# Substitutions in an antibody Fv directed at HypA

The target was hydrogenase maturation factor HypA from Actinomycetes.

Target sequence: MAVPQSGLTRSQRAYRQRKPATTGPTVHEFAITQSVVDAACERAAGRRVRSVRVRVGALTAVVPEAMRFCFDLVSEGTSLEGARLDIDQRPGIGLCRTCGRTVSLDDHVLLCHCGSADLAVVSGRELEIVSMEVG

Starting Fv, numbered sequentially along each chain: VH: EVQLQQSGTVLARPGTSVKMSCKASGYTYTDPFSHWVKQRPGQGLEWIGSISMEKGTTNYKQKFKGKAKLTAVTSASTAYMEVNSLTNEDSAVYYCTRLEMDTYFFYWGQGTLVTVSA VL: DIQMTQTTSSLSASLGDRVTIGCRASQDISKIVNWYQQKPDGAVRLLIYYFDNLASGVPSRFSGSGSGTHFSLTISNLEQEDIGTYFCHQNYELPWTFGSGTKLEIK

Co-folded model of the target and the binder:
Amino acid sequence: MAVPQSGLTRSQRAYRQRKPATTGPTVHEFAITQSVVDAACERAAGRRVRSVRVRVGALTAVVPEAMRFCFDLVSEGTSLEGARLDIDQRPGIGLCRTCGRTVSLDDHVLLCHCGSADLAVVSGRELEIVSMEVG
Amino acid sequence: EVQLQQSGTVLARPGTSVKMSCKASGYTYTDPFSHWVKQRPGQGLEWIGSISMEKGTTNYKQKFKGKAKLTAVTSASTAYMEVNSLTNEDSAVYYCTRLEMDTYFFYWGQGTLVTVSA
Amino acid sequence: DIQMTQTTSSLSASLGDRVTIGCRASQDISKIVNWYQQKPDGAVRLLIYYFDNLASGVPSRFSGSGSGTHFSLTISNLEQEDIGTYFCHQNYELPWTFGSGTKLEIK
Repeated sequence: MAVPQSGLTRSQRAYRQRKPATTGPTVHEFAITQSVVDAACERAAGRRVRSVRVRVGALTAVVPEAMRFCFDLVSEGTSLEGARLDIDQRPGIGLCRTCGRTVSLDDHVLLCHCGSADLAVVSGRELEIVSMEVG
Repeated sequence: EVQLQQSGTVLARPGTSVKMSCKASGYTYTDPFSHWVKQRPGQGLEWIGSISMEKGTTNYKQKFKGKAKLTAVTSASTAYMEVNSLTNEDSAVYYCTRLEMDTYFFYWGQGTLVTVSA
Repeated sequence: DIQMTQTTSSLSASLGDRVTIGCRASQDISKIVNWYQQKPDGAVRLLIYYFDNLASGVPSRFSGSGSGTHFSLTISNLEQEDIGTYFCHQNYELPWTFGSGTKLEIK
């Protein structure tokens, strides 16, 4: 399930007022988390959600701890309130089109040891709901 | 669905060469490198080398430099491997494999059996 | 070159069993490990990629795990079709290297 992004919500504005931009989750994490919660609620169709499993790639720049914080806040008053958020982190993996090496992209540096920046990203951009437990 | 079709069984004499092929079909988006792997009877898998279908750049395991030659015809989605100066040690099944990036799946050809005998 | 070690060369088990096959890398490979099944007829099939990700179309009774340089393939509820040889593979760097394989037989 693809998770769309949109502008600031009420939860995002409340968070910004409580925490200055110099610390904690960013607008990015709030926007992503809001989209996940909205998608999960729609899929739940009024049923209580006990858990949500989300796959998050290293290259999304989403910090798992920040996402967990945003999830607790954004899910209040929804069918996801109190649900467990399981984050399945995926590594950043690139394939060098110049030399054929596999390159770890976990440090967010898209550069092969051979000096080439011509990389195909094959893992690390995931952002999707994998499963939910309802009832 | 991606399929890798390899050329048929080869019976060869020592000292000769064999050229085998690997054709990709059903392809949508794959890693440009086509890889080759050797398996002698009753033994494990040994990487030979790779070729970029886009650039023709090759990589060889050291023991196969000068022994195997990788080429490609990009317009036909076909990679080739030539093994020269054949000996009994070259009797093996040779596999080609490629990564399909949309599914992150290594597809393998069915293998080409090469038998070298006097 | 990175050495991939599978110490168990063959394994005999009964239908319904849970079996685990181990593999060790000679250095850190950032968990860039794949598992393959080779059927008796020679056909090779990807089972697991990036140490614990199930490949598309592979039954959920297959799973991967790992910590440090040690990696495992687990087959729960063993079925007749699982007969074959299992190889671990690193594609972290060139040359690619494979474990020597573990042949699985059903008693």

All structures and binding effects described here were computed, and none was measured.

## Heavy-chain P32L and F33Y

With heavy-chain P32L and F33Y, the design underperformed the starting sequence in silico. In CDR-H1, F33 had packed against target R97, C99 and G100, while P32 only grazed R97. The variant could not be placed reliably on HypA. The added hydroxyl may have crowded that surface, or losing proline may have loosened the loop.

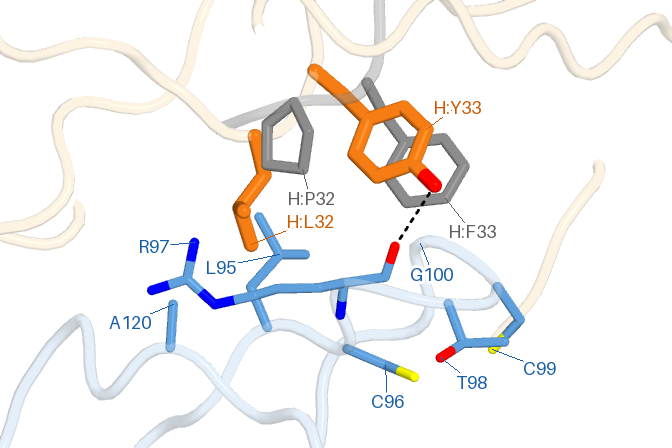
Heavy-chain P32L and F33Y near target R97, C99 and G100, with old side chains in gray, new ones in orange and target residues in blue. In every panel, a dashed line is a polar contact in that particular model; the text goes by what most predictions agree on, which may be fewer bonds.

## Heavy-chain D31E

Heavy-chain D31E left predicted binding about the same. The aspartate had rested against target L95, whereas the longer glutamate made no lasting contact. An acid beside a leucine probably contributed little, and the starting sequence remained the parent.

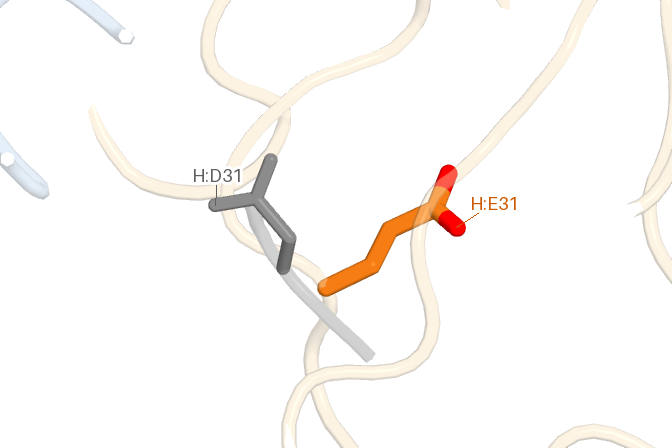
Heavy-chain D31E, with the old binder laid onto the new pose and no target residue near enough to draw.

## Heavy-chain K55E and N59P

Together, heavy-chain K55E and N59P were predicted to destabilize the complex severely. In CDR-H2, K55 had formed a salt bridge with target D118 and a hydrogen bond to T98, and N59 had bonded to the backbone of target C99. No dependable pose emerged. Glutamate could repel D118, and proline cannot donate a hydrogen bond, so either change might have been responsible.

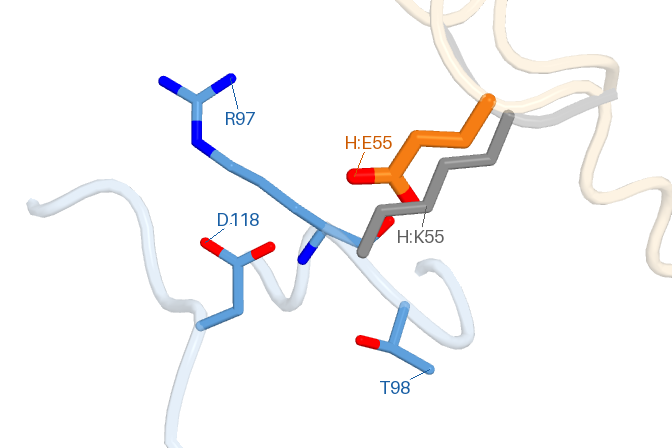
Heavy-chain K55E, laid onto the earlier pose beside target R97, T98 and D118.

## Heavy-chain L99H and light-chain L94E

The design carrying heavy-chain L99H and light-chain L94E was expected to be a weaker binder. Heavy-chain L99 had lain against target L95, and light-chain L94 had brushed target C99. The variant's placement was uncertain, but making both leucines polar plausibly cost hydrophobic contact.

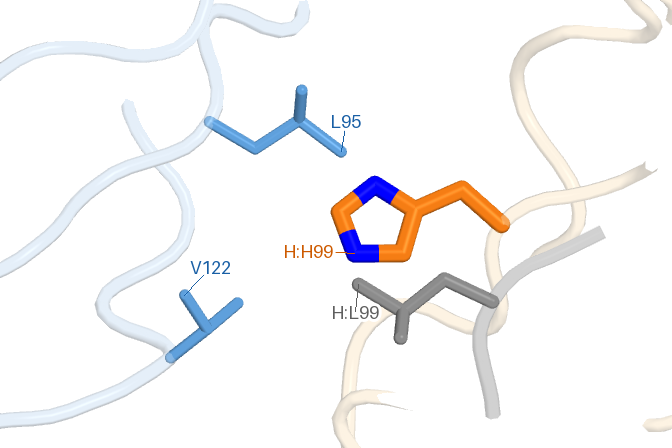
Heavy-chain L99H with target L95 and V122.

## Heavy-chain D31S and light-chain N53Q

Combining heavy-chain D31S with light-chain N53Q gave a design that outperformed the parent sequence in silico. In CDR-L2, glutamine kept the hydrogen bond to target R90 and also reached P91. Serine gave up the aspartate's contact with target L95, and heavy-chain M101 lost its packing against target V122. The longer amide may have fitted better, although its effect was not separated from removal of the acid. Both substitutions were carried forward.

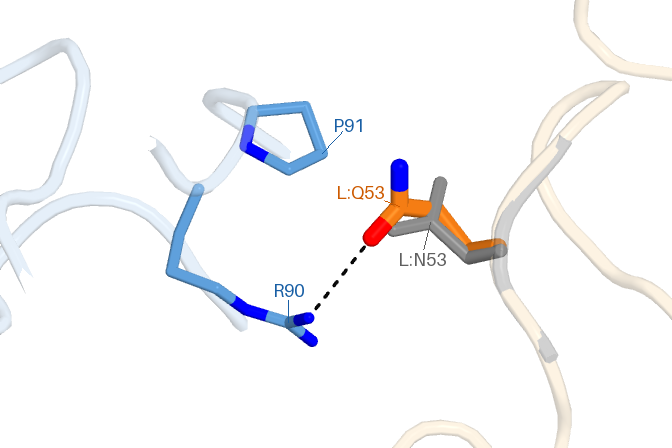
Light-chain N53Q near target R90 and P91, with the old binder laid onto the new pose.

## Light-chain Y49N and Y50D

Light-chain Y49N and Y50D produced what was expected to be a much weaker binder than the new parent sequence. Framework residue Y49 had contacted target I93. Its CDR-L2 neighbour Y50 had covered target P91, I93 and S104 while hydrogen bonding to S104 and D106. The variant had no convincing pose. Small polar groups probably could not replace the rings, and aspartate may also have been repelled by D106.

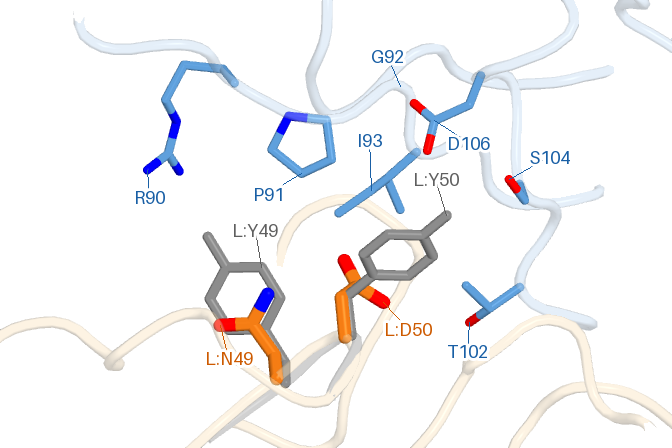
Light-chain Y49N and Y50D, laid onto the earlier pose near target P91, I93, S104 and D106.

## Heavy-chain K55L

The heavy-chain K55L design performed much like the parent sequence in silico and was not retained. In this parent the lysine only skimmed target R97 and D118, and leucine found no steady partner. A positive charge therefore appeared dispensable here, at least in this background.

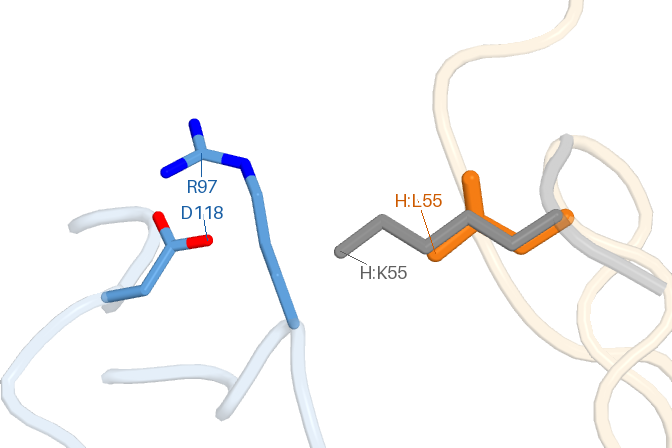
Heavy-chain K55L beside target R97 and D118.

## Heavy-chain F33H and light-chain Y50W

A large destabilization of the complex was predicted for heavy-chain F33H with light-chain Y50W. The phenylalanine had covered target R97, C99 and G100, and the tyrosine had combined packing around target I93 with hydrogen bonds to S104 and D106. Although both replacements were aromatic, no reliable binding geometry was found. Histidine is smaller and more polar than phenylalanine, while tryptophan is bulkier than tyrosine and lacks its hydroxyl, so both could have fitted poorly.

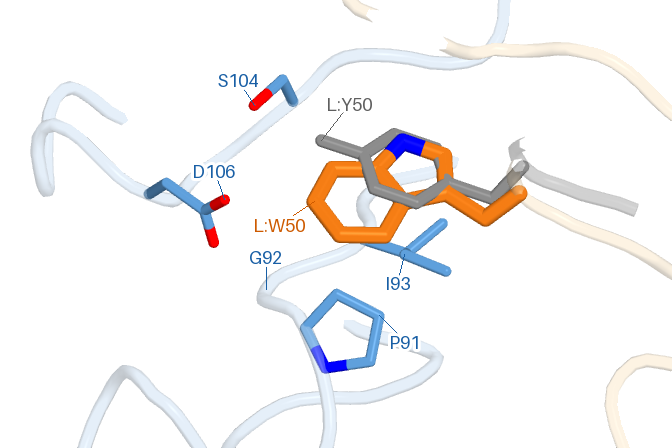
Light-chain Y50W with target P91, I93, S104 and D106.

## Heavy-chain F33H and K55I

When heavy-chain F33H was paired with K55I, the design underperformed in silico. Histidine kept the packing against target R97 and G100 but lost C99, and isoleucine made no persistent contact in place of the lysine's marginal ones. New packing of heavy-chain M101 on target V122 and light-chain I32 on target S104 did not compensate. Since leucine had been tolerated at position 55, F33H was the likelier cause, though it was not tested alone.

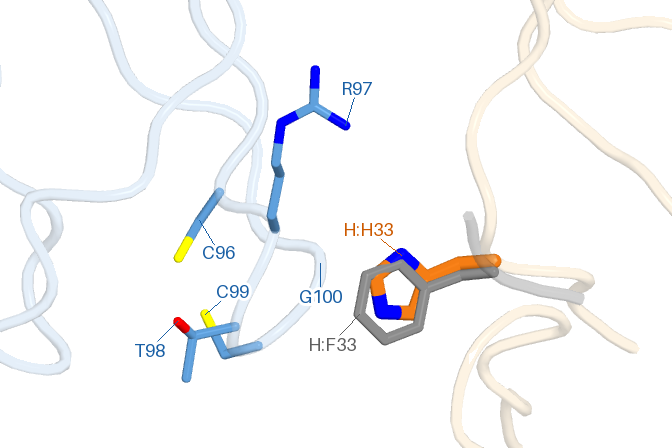
Heavy-chain F33H against target R97, C99 and G100.

## Light-chain L94V

Light-chain L94V was predicted to leave the stability of the complex essentially unchanged. Leucine had lightly touched target C99 and R101, and valine kept only a glancing contact with R101. This peripheral CDR-L3 site seemed to tolerate a smaller hydrophobic residue. The parent sequence was kept.

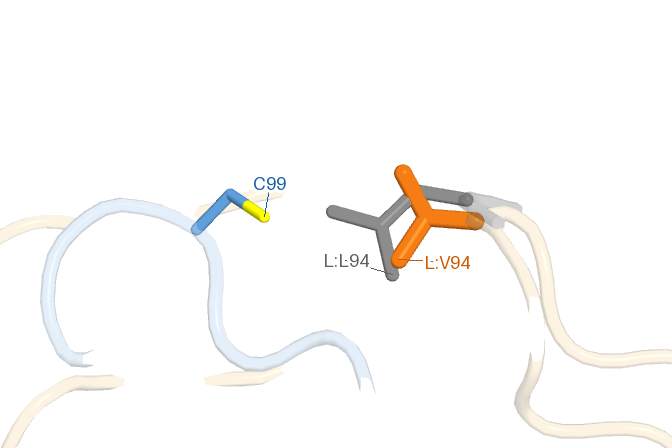
Light-chain L94V near target C99.

## Light-chain Q53N and N91Y

With light-chain Q53N and N91Y, the design underperformed by a wide margin in silico. Q53 had engaged target R90 and P91, while N91 had hydrogen bonded to the target strand at T102, partly backbone to backbone. The variant's position was unresolved. Because Q53N merely restored the starting residue, suspicion fell mainly on the tyrosine, whose bulk may have pushed the backbones apart.

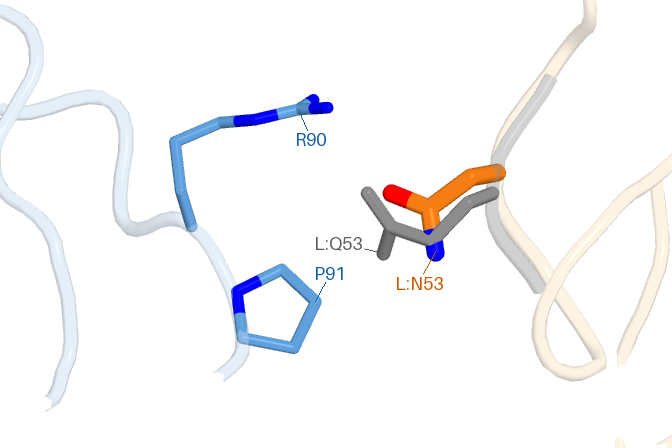
Light-chain Q53N, laid onto the earlier pose beside target R90 and P91.

## Heavy-chain L99Y and light-chain Y50T

Heavy-chain L99Y and light-chain Y50T were predicted to destabilize the complex greatly. No trustworthy pose remained to show what became of the leucine's contact with target L95 or the tyrosine's network around target I93, S104 and D106. Threonine was probably too short to span that patch, and the new heavy-chain ring may have crowded L95.

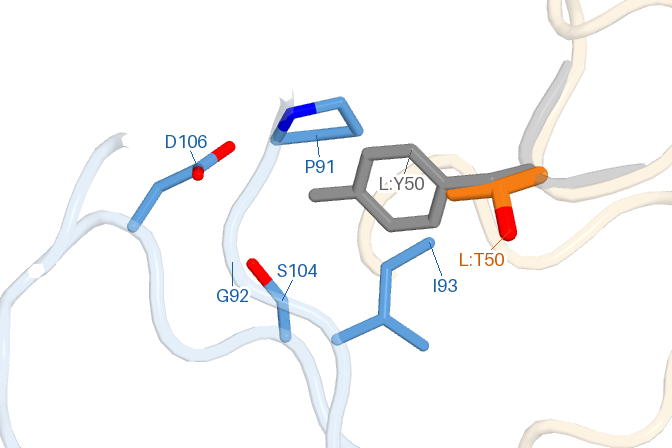
Light-chain Y50T, laid onto the earlier pose near target P91, I93, S104 and D106.

## Light-chain N91F and Y92F

A far weaker binder was expected from light-chain N91F and Y92F. N91 had bonded to target T102, and Y92 had met target H113 through packing and a backbone hydrogen bond. The variant could not be positioned with confidence. Phenylalanine could in principle preserve those interactions at position 92, which again suggested that a ring suited position 91 poorly.

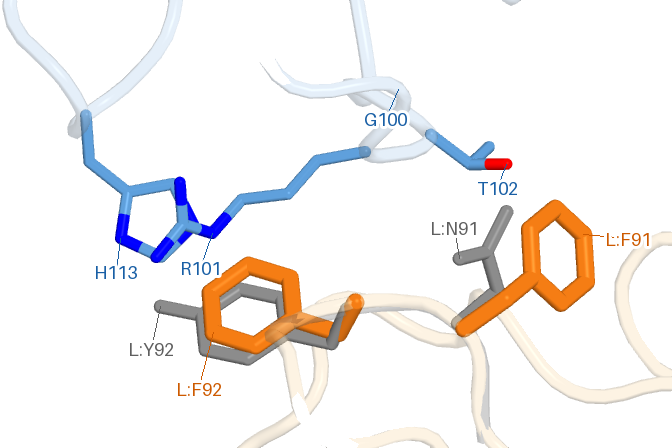
Light-chain N91F and Y92F, laid onto the earlier pose by target R101, T102 and H113.

## Heavy-chain M101L

Heavy-chain M101L was predicted to stabilize the complex and entered the parent sequence. In CDR-H3, methionine had contacted target L95 and A120, whereas leucine retained only L95. Elsewhere, light-chain E93 gained a salt bridge with target R101 and a hydrogen bond to H113. Local contacts did not explain the gain, but the shorter, less flexible side chain may have let the Fv settle more favorably.

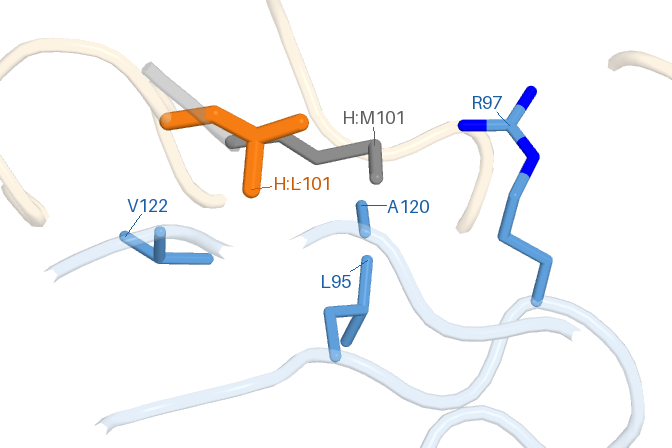
Heavy-chain M101L among target L95, R97, A120 and V122.

## Light-chain D52N and E93D

Adding light-chain D52N and E93D yielded a design expected to be a stronger binder, and both were carried forward. Neither residue at position 52 made steady contact in this comparison. D93 kept the salt bridge with target R101 and the packing against H113, but not the hydrogen bond. Light-chain L94 gained packing on R101, while light-chain Y49 and Q53 lost hydrogen bonds to target R90. These mixed changes offered no clear explanation, although the shorter acid may have drawn CDR-L3 closer to R101.

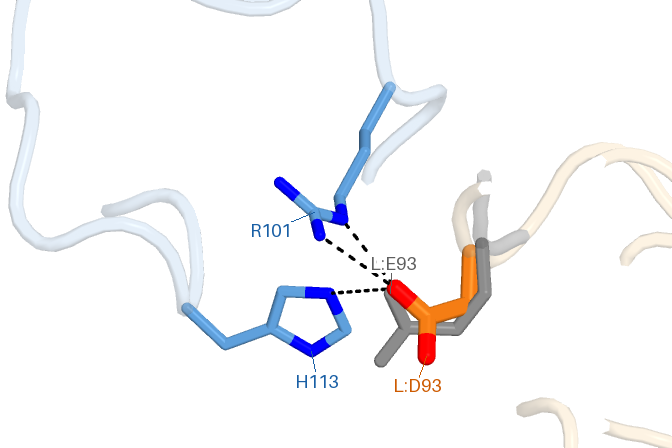
Light-chain E93D with target R101 and H113.

## Light-chain I32L and Y50I

The design with light-chain I32L and Y50I greatly underperformed the updated parent sequence in silico. In CDR-L1, I32 had lain along target T102, V103 and S104, but leucine reached only T102. Isoleucine at position 50 still touched target P91 and I93 but lost the interactions with S104 and D106. Light-chain Q53 regained its bond to target R90, while light-chain Y49 left target I93 and light-chain N91 lost its backbone pairing with T102. Hydrophobicity alone thus seemed insufficient to hold this strand.

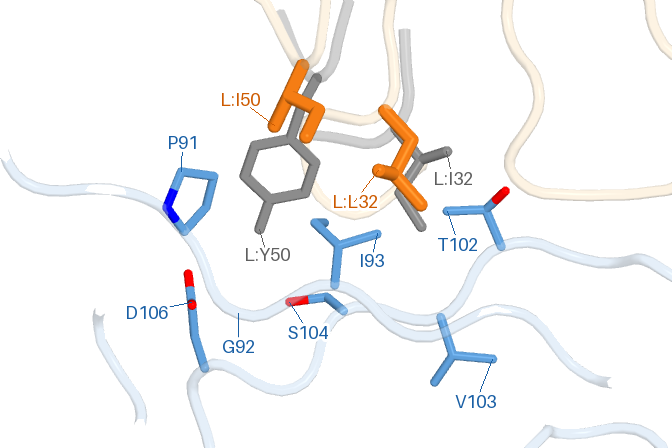
Light-chain I32L and Y50I near target P91, I93, T102, V103, S104 and D106.

## Heavy-chain S31D and Y104L

Heavy-chain S31D and Y104L were predicted to destabilize the complex. The restored aspartate packed against target L95, which serine had only grazed. In CDR-H3, Y104 had contacted target I93 and V122 and hydrogen bonded to T102, while leucine kept only V122. Salt bridges from heavy-chain E54 and K55 to target R97 and D118, respectively, also disappeared. Losing the tyrosine's reach and hydroxyl was a plausible cause, though the returning acid may have contributed.

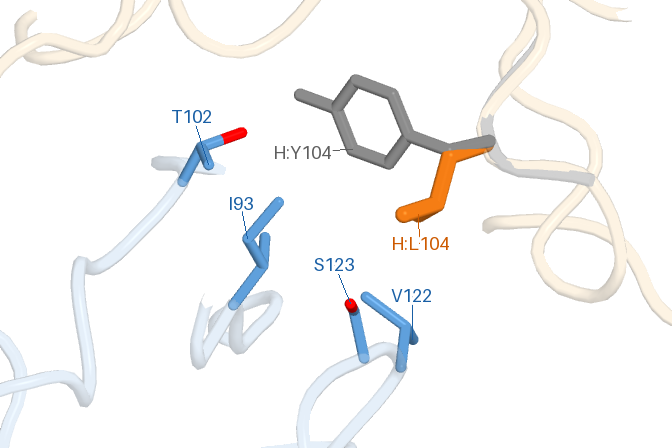
Heavy-chain Y104L beside target I93, T102 and V122.

## Heavy-chain D31S and M101L with light-chain D52N, N53Q and E93D

The best design combined heavy-chain D31S and M101L with light-chain D52N, N53Q and E93D. It was expected to be a much stronger binder than the starting Fv, although its interface was modelled with only moderate confidence.

Final sequence: VH: EVQLQQSGTVLARPGTSVKMSCKASGYTYTSPFSHWVKQRPGQGLEWIGSISMEKGTTNYKQKFKGKAKLTAVTSASTAYMEVNSLTNEDSAVYYCTRLELDTYFFYWGQGTLVTVSA VL: DIQMTQTTSSLSASLGDRVTIGCRASQDISKIVNWYQQKPDGAVRLLIYYFNQLASGVPSRFSGSGSGTHFSLTISNLEQEDIGTYFCHQNYDLPWTFGSGTKLEIK

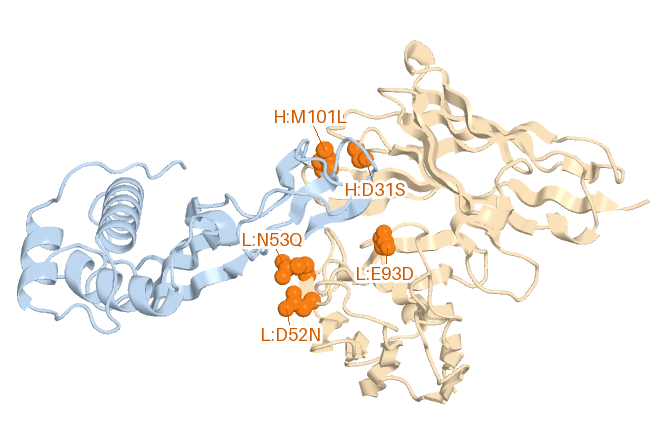
The final complex, with HypA in pale blue, the Fv in pale orange and side chains that differ from the start as orange spheres.

Overall, the predictions favored a binder that held the target's T102 to S104 strand and neighbouring I93 through both packing and hydrogen bonds. The preferred residues were tyrosines at light-chain 49 and 50 and heavy-chain 104, isoleucine at light-chain 32 and a compact asparagine at light-chain 91. Phenylalanine at heavy-chain 33 covered target R97, C99 and G100. These preferences were inferred from paired substitutions, so individual contributions remained uncertain.

Around this core, the predictions favored leucine at heavy-chain 101, the only gain isolated by a single substitution, which lay against target V122 in the final model. Glutamine at light-chain 53 beside target P91 and aspartate at light-chain 93 opposite target R101 also accompanied gains, each alongside removal of an acid elsewhere. Heavy-chain D31E and K55L and light-chain L94V made little difference.

The predictions disfavored designs that replaced light-chain Y50 or heavy-chain F33, even with other aromatics, that placed rings at light-chain 91 or heavy-chain 99, or that combined an acid facing target D118 with proline at heavy-chain 59.